The binder covers a stretch of helix and the loop that follows it on the target, a ribbon-helix-helix protein (CopG domain-containing) from Streptosporangiaceae. Arginines mark one end of this surface, a nonpolar patch fills the middle, and the loop carries mixed charges.

Target sequence: MASSEKRKDQTEDMATATEVDPVVQFGGRIPSSLRRRVRMAAVAQDKDAQDVLREALEQYLERHSF

The starting binder is a nanobody, numbered sequentially along its chain: DVQLVESGGGLVNPGGSLRLSCAASGRGFSLYIMGWFRQAPGKEREFVVAISGSGRTLDAVSLEGRFTISRDNAKNTVYLQINSLRPEDTAVYYCASVRTRKGYLLFIPESFDYWGQGTLVTVSS

Structure prediction before any mutation:
């Protein structure tokens, strides 16, 4: 009696708490000069290169209504 | 307001290794991009390697990964490890700094605000 109510409450709390958007590996081939420019930005702005890439992708997708 | 003092230069044999240090003074060391440049006799000062406050790095393409930068923010110090030394690495090595920024940064001498007086590395021929 108590255990099923406990599980139900925990499940409902988890279901309503946050939306999961897991980080996944994404890759591709780009010109080496472009990769270097990403690294230059990462050093200049003290950011992870992955964040530079994510921001660039978000801007492109937003601009093109995706 | 920032003072930079390099040390660790000297005479080394080809194929050897050397570690340079750069002690920084002033507040906010972790807010600065630190870099190493070098100037060989008769040549212009050229970029070697840089490191951001949290440790992101960029090296000059021509140096084939033989130059490794690191920093210790607790000691206000940046290091340059030079491996597989060649006679053409003979130069005065300069520590330089510029504040972290939102905009574009070229890794050239004109972009850096503070400079040390340099330390001489000589690789025997």
């Amino acid at each position: 009696m108590a255990s099923s109510e406990k599980r139900k409450d925990q499940t409902e709390d988890m279901a309503t708490a946050t939306e999961v958007d897991p980080v996944v590996q994404f890759g591709g081939r780009i010109p080496s000069s472009l990769r270097r420019r990403v690294r230059m930005a990462a050093v200049a702005q003290d950011k992870d290169a992955q964040d530079v890439l994510r921001e660039a992708l978000e801007q492109y997708l937003e601009r093109h209504s995706f | 307001d920032v003072q930079l003092v390099e040390s660790g230069g000297g005479l080394v044999n080809p194929g050897g290794s050397l570690r340079l240090s750069c002690a920084a003074s002033g507040r906010g060391f972790s807010l600065y991009i630190m870099g190493w440049f070098r100037q060989a006799p008769g040549k212009e000062r050229e970029f070697v390697v840089a490191i951001s406050g949290s440790g992101r790095t960029l090296d000059a393409v021509s140096l084939e990964g033989r130059f490794t930068i690191s920093r210790d923010n607790a000691k206000n110090t940046v290091y340059l490890q030079i491996n597989s030394l060649r006679p053409e690495d003979t130069a005065v090595y300069y520590c330089a700094s510029v504040r972290t920024r939102k905009g574009y940064l070229l890794f050239i001498p004109e972009s850096f605000d503070y400079w040390g007086q340099g330390t001489l590395v000589t690789v025997s021929s």

The target's helical part offers Arg36, Arg39, Met40, Ala42, Val43, Ala44 and Gln45, and its loop Asp46, Lys47 and Asp48. The binder's CDR2 spans the site, while CDR3 meets target Met40 through Gln45. All structures and binding outcomes here are computed, and none is measured. Every edit is to the binder, made on the best design so far, called the working design.

Design 1 is R56D+F107M. In CDR2, Arg56 lies against target Val43, Lys47 and Asp48, hydrogen bonding to the Lys47 backbone and forming a salt bridge with Asp48. In CDR3, Phe107 rests on target Met40 and Val43. Where these edits are made, predicted affinity drops steeply. No reliable pose emerges. Aspartate may be repelled by the target's acidic loop residues, and methionine may replace the ring poorly, but the effects cannot be separated.

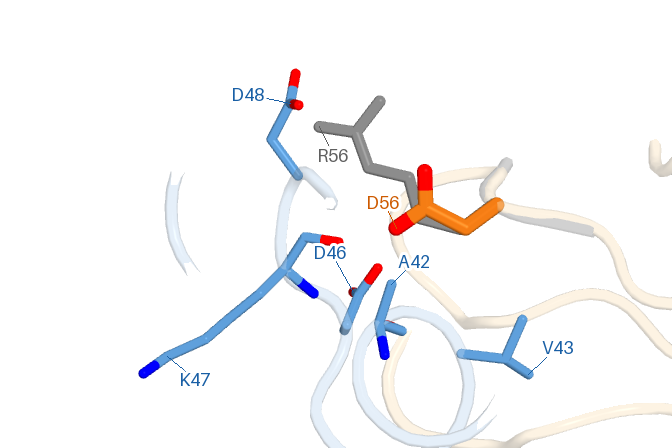
R56D laid onto the earlier pose near target Val43, Asp46, Lys47 and Asp48, with the old side chain gray, the new one orange and target residues blue. Only one of the repeated predictions is pictured each time, with dashes for its possible hydrogen bonds; only those that persist from model to model count as bonds in the text.

Design 2 is K102Q, in CDR3, where Lys102 hydrogen bonds through its backbone to target Gln45. The edit likely leaves complex formation unaffected. Gln102 keeps the bond, which needs no particular side chain. The starting sequence remains the working design.

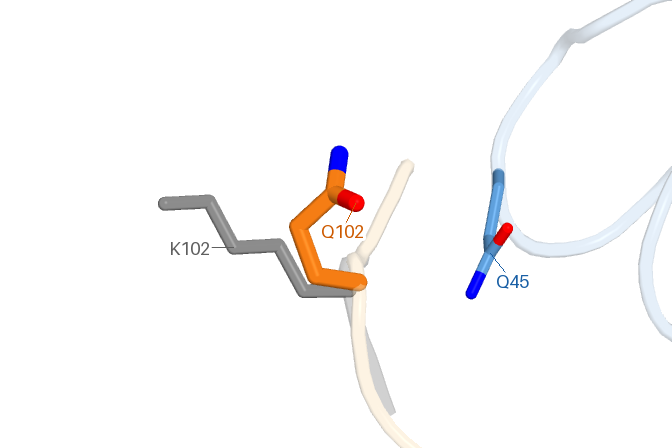
K102Q beside target Gln45.

Design 3 is R56Y+D59P, both in CDR2. Arg56 holds the salt bridge to target Asp48, and the backbone of Asp59 bonds to target Arg36. Once these edits are made, the modelled interaction is strengthened, and this becomes the working design. Tyr56 lies against target Asp46, Lys47 and Asp48 without the arginine's polar bonds, and Pro59 keeps the backbone bond. A broad ring may suit the loop's surface, and proline may stiffen CDR2, though neither is tested alone.

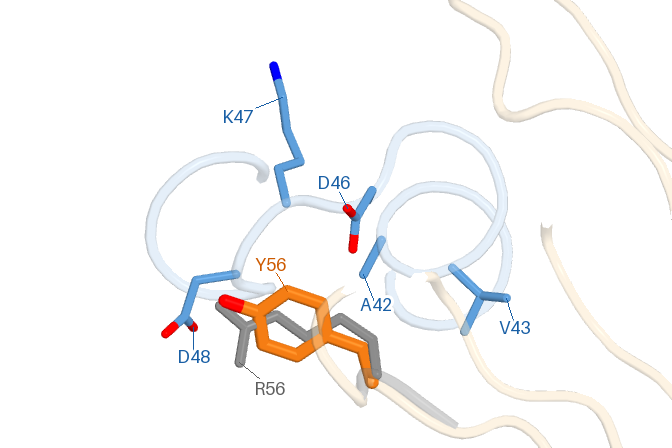
R56Y with target Val43, Asp46, Lys47 and Asp48.

Design 4 is P59Q, replacing the proline whose backbone bonds to target Arg36. The short version: likely no change in binding. Gln59 makes the same bond, while the backbone bond from binder Thr57 to target Arg39 disappears at no evident cost. Proline seems dispensable, but stays in the working design.

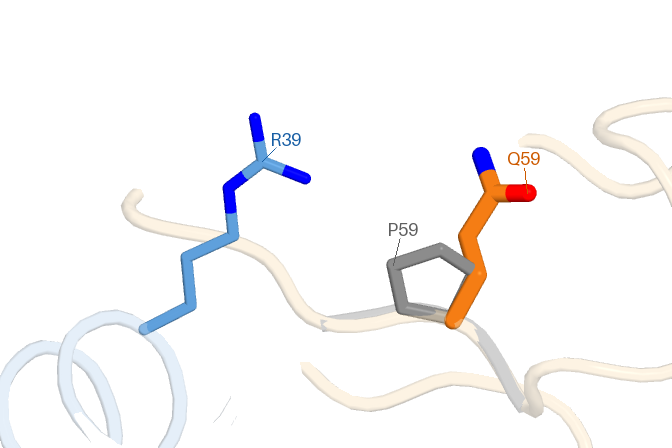
P59Q near target Arg39.

Design 5 is L58D+F107E. Leu58 in CDR2 now lies against target Arg36, Arg39 and Met40, and Phe107 covers target Met40 and Val43. The variant is predicted to underperform the working design by a wide margin, with no dependable pose. Although the target's arginines are close, burying carboxylates against its nonpolar patch probably costs more than any charge attraction returns.

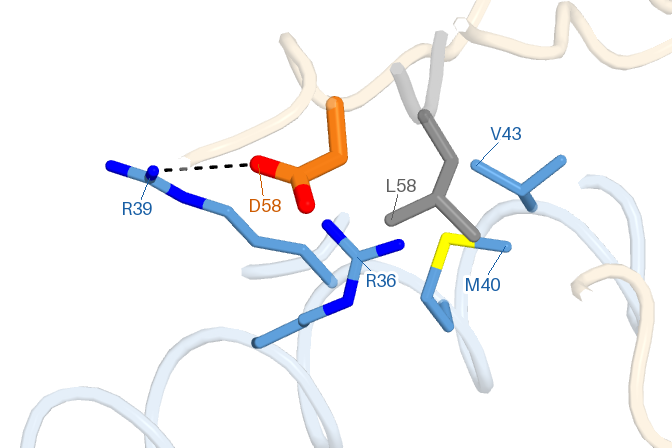
L58D with target Arg36, Arg39, Met40 and Val43.

Design 6 is I33V+P59Y. Ile33 in CDR1 contacts target Val43 and Ala44, and Pro59 has its backbone bond to target Arg36. The variant is expected to bind about as well as the working design. The shorter Val33 reaches only Val43, Tyr59 keeps the bond, and binder Thr57 again lets go of target Arg39. These small losses appear tolerable, and neither edit is kept.

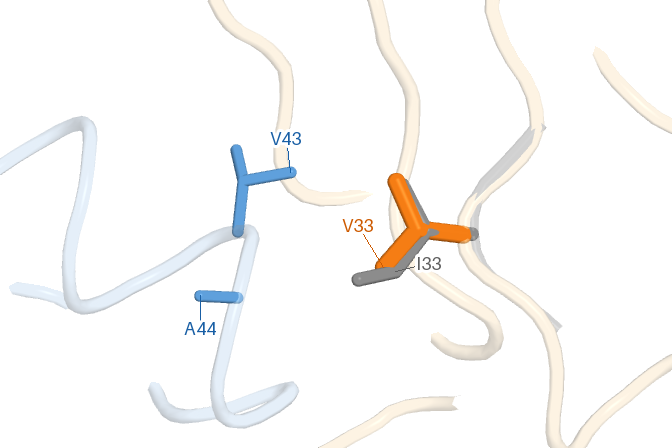
I33V beside target Val43 and Ala44.

Design 7 is S52G+G53R, in CDR2. Ser52 sits against target Val43 and Asp46 and hydrogen bonds to the latter, while Gly53 only grazes Asp46. With these edits, predicted affinity falls sharply. The complex has no trustworthy pose. Losing the hydroxyl, crowding the turn with arginine, or both could be responsible.

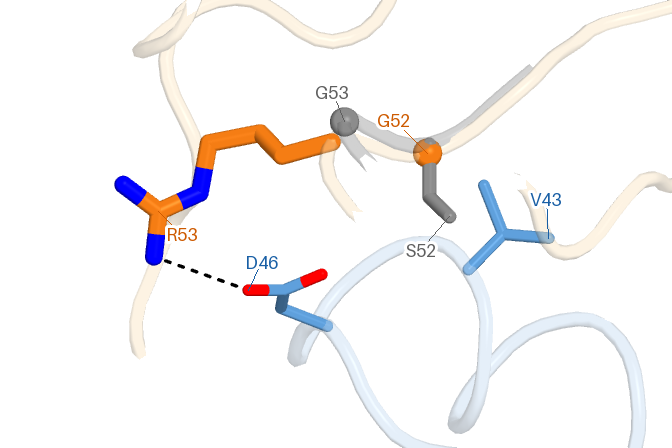
S52G+G53R with target Val43 and Asp46.

Design 8 is G53A, at the glycine that skims target Asp46. It likely makes no difference to complex formation. Ala53 touches Asp46 just as lightly, so there seems to be room for a methyl group, which says little about room for arginine. The working design keeps glycine.

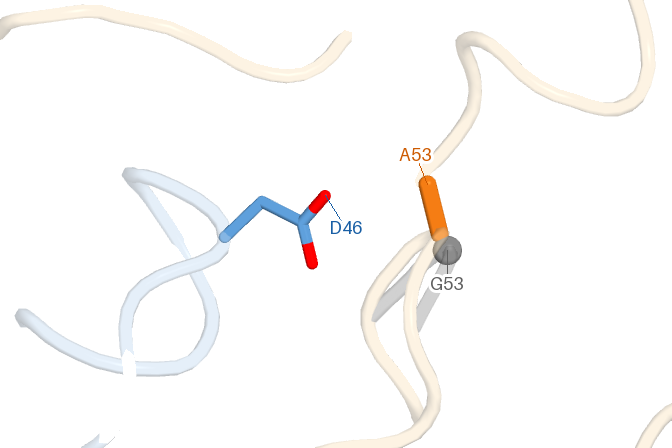
G53A beside target Asp46.

Design 9 is I33L+L106K. Ile33 rests on target Val43 and Ala44, and Leu106 in CDR3 brushes target Met40. Once both are made, the computed interaction is preserved at about the same strength. Leu33 only grazes Val43, Lys106 finds no lasting contact, and binder Arg101 loses its backbone bond to target Ala44. Meanwhile binder Thr57 gains a hydrogen bond to target Arg39, Leu58 reaches target Val43, and Phe107 reaches target Ala44. Gains and losses may cancel, and the edits are set aside.

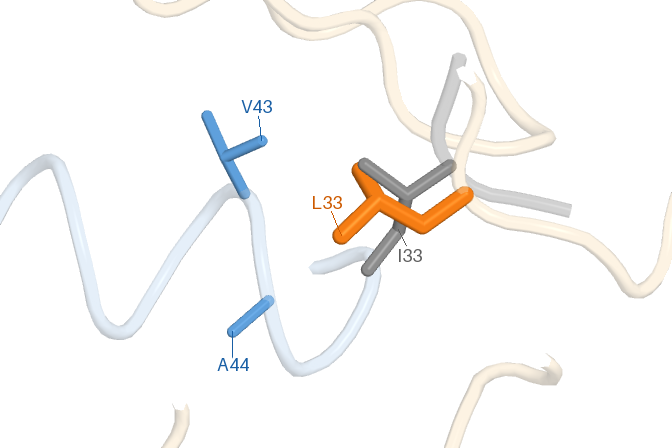
I33L beside target Val43 and Ala44.

Design 10 is P59W, again at the residue whose backbone bonds to target Arg36. In short, binding is likely unchanged. Trp59 keeps that bond, and the one from binder Thr57 to target Arg39 lapses. Even this large ring adds no contact, suggesting that the side chain points away from the target. Pro59 stays.

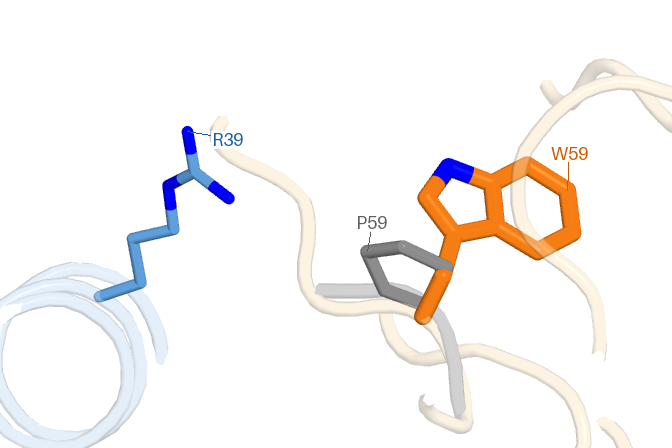
P59W near target Arg39.

Design 11 is P59D+K102S. Pro59 and Lys102 bond through their backbones to target Arg36 and Gln45, respectively. The variant's predicted standing matches that of the working design, which is retained. Both bonds survive. Since restoring Asp59 has no apparent cost here, Tyr56 is the likelier source of the gain in design 3.

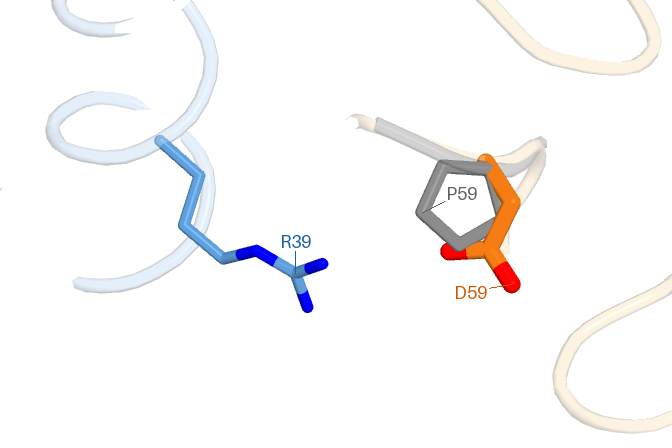
P59D near target Arg39.

Design 12 is P59Q+L105M. Pro59 holds the backbone bond to target Arg36, and Leu105 in CDR3 leans on target Ala44. This variant is modelled as an equally good binder. Gln59 keeps the bond and Met105 still covers Ala44, as might be expected of a similarly sized nonpolar side chain. Neither edit carries forward.

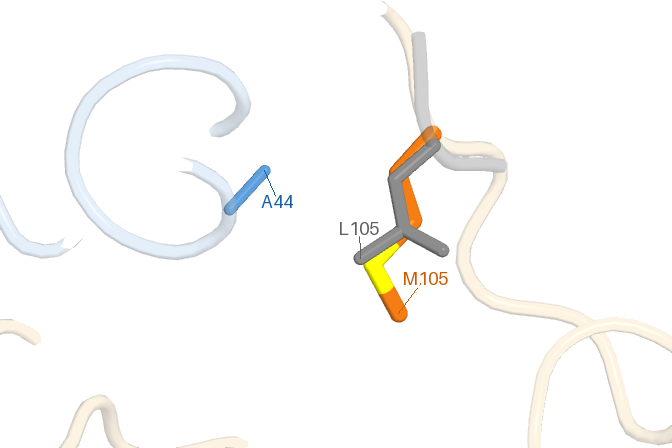
L105M against target Ala44.

Design 13 is S54A, in CDR2, where Ser54 hydrogen bonds to target Asp46 through both backbone and hydroxyl. Where this edit is made, predicted affinity is preserved. Ala54 retains only the backbone bond, so the hydroxyl appears to add little, perhaps because water can take its place. The working design keeps serine.

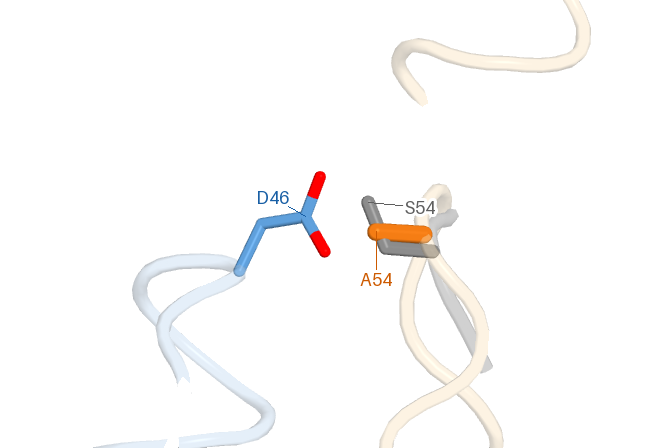
S54A beside target Asp46.

Design 14 is I51E+Y56H, both in CDR2. Ile51 is in slight contact with target Val43, and Tyr56 lies along target Asp46, Lys47 and Asp48. The pair likely disfavors complex formation and is dropped. Yet His56 keeps those contacts, adds Val43, and hydrogen bonds to Asp48 and the Lys47 backbone, while binder Thr57 gains a bond to target Arg39. Glu51 still grazes Val43. The contacts do not explain the decline, though a charge at the formerly nonpolar position 51 could be costly.

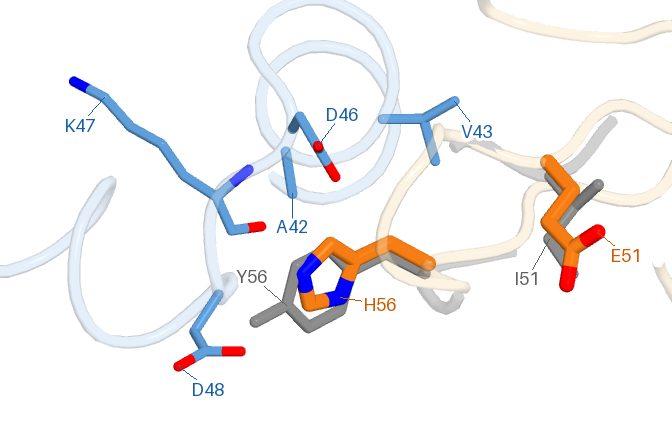
Y56H+I51E with target Val43, Asp46, Lys47 and Asp48.

Design 15 is K102Q+S111E, both in CDR3. Lys102 has its backbone bond to target Gln45, and Ser111 has no persistent target contact. Once these edits are made, the predicted interaction is strengthened, and both enter the working design. Gln102 keeps the bond and now also packs against Gln45, while Glu111 stays clear of the target. K102Q alone was neutral in an earlier background, so the gain may reflect the new packing, an indirect effect of Glu111, or the combination.

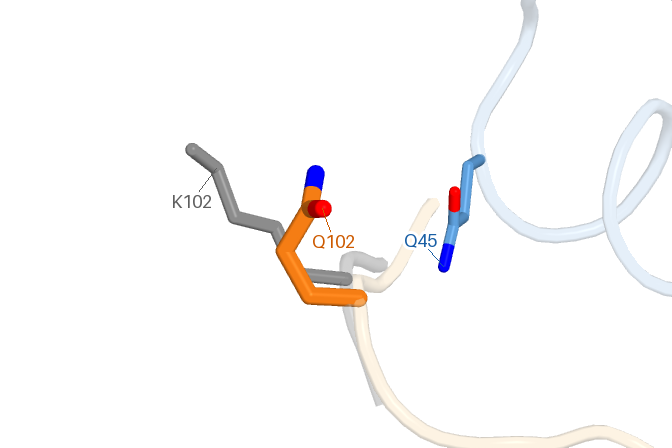
K102Q against target Gln45.

Design 16 is L106G, removing the CDR3 side chain that brushes target Met40. The short version: likely better binding, making this the working design. Gly106 remains marginal to the interface, but binder Tyr104 regains the packing on Met40 that it had at the start. Glycine may give the loop freedom to settle that ring, which leucine and lysine would not offer.

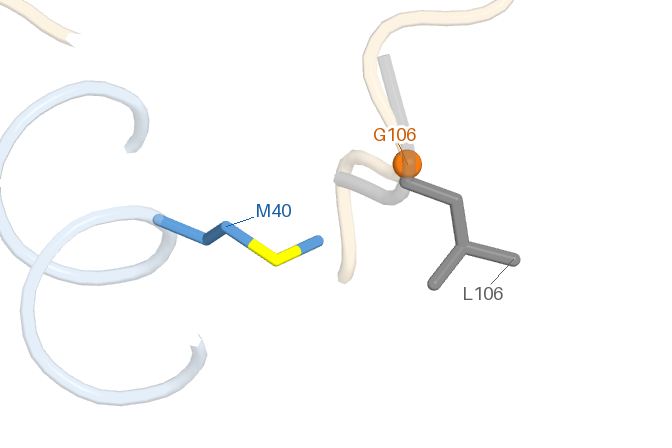
L106G near target Met40.

Design 17 is S54R+Y104D. Ser54 hydrogen bonds to target Asp46, and Tyr104 covers target Met40. The variant is predicted to underperform the working design and is not kept. Arg54 packs against Asp46, forming a salt bridge and a bond to its backbone, and binder Gly53 also bonds to that residue. However, Asp104 has no stable contact, and binder Gln102 stops packing on target Gln45. The lost CDR3 packing plausibly outweighs the new polar contacts, although the edits are not separated.

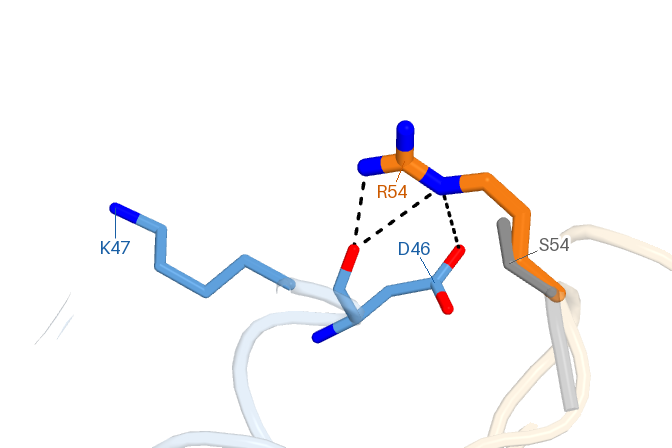
S54R with target Asp46 and Lys47.

Design 18 is L58T+R101Y. Leu58 lies against target Arg36, Arg39 and Met40, and Arg101 in CDR3 makes a backbone-to-backbone hydrogen bond with target Ala44. The variant is expected to be a far worse binder than the working design, and no credible pose is found. Threonine, like aspartate earlier, may be too short and polar to replace leucine, but Tyr101 could also disturb CDR3.

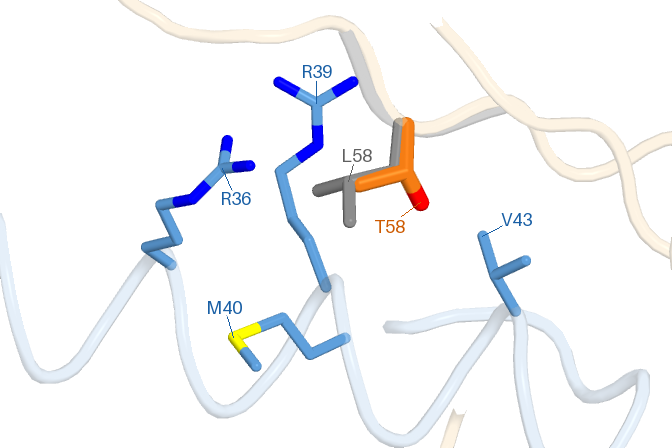
L58T laid onto the earlier pose, with target Arg36, Arg39, Met40 and Val43.

The best overall is design 16, carrying R56Y+D59P+K102Q+L106G+S111E. It is predicted to bind far better than the start, with moderate confidence in the modelled interface.

Final sequence: DVQLVESGGGLVNPGGSLRLSCAASGRGFSLYIMGWFRQAPGKEREFVVAISGSGYTLPAVSLEGRFTISRDNAKNTVYLQINSLRPEDTAVYYCASVRTRQGYLGFIPEEFDYWGQGTLVTVSS

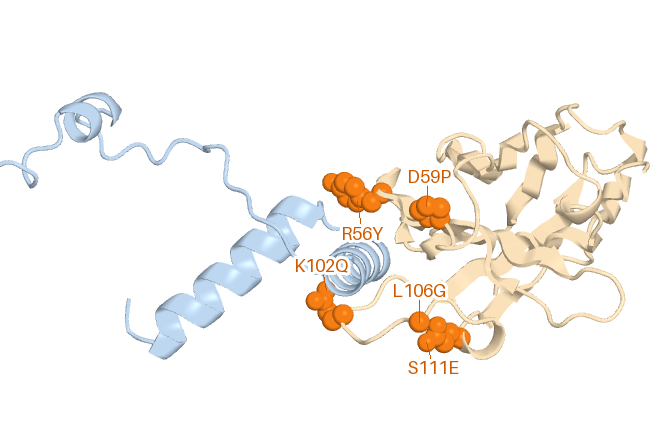
The final complex, with the target pale blue, the binder pale orange and side chains that differ from the start as orange spheres.

The predictions favor nonpolar cover for target Met40, Val43 and Ala44, supplied by binder Leu58, Tyr104 and Phe107, with support from Ile33 and Leu105, which tolerate similar replacements. At the target's loop, they favor tyrosine at binder position 56, the hydrogen bond from Ser52 to target Asp46, and a small residue at 53. Binder positions 54, 59, 101 and 102 supply backbone bonds. Of these, 59 accepts widely varied side chains, and 54 and 102 accept modest changes. In CDR3, glycine is favored at 106, and Gln102 together with Glu111.

The changes to avoid, on these predictions, are acidic or small polar replacements for the residues covering the nonpolar patch, and probably acids at 51 or 56 or the swap of Ser52 and Gly53 for glycine and arginine. Each of these warnings rests on paired edits. Extra hydrogen bonds and salt bridges at the target's loop do not by themselves ensure better predicted binding.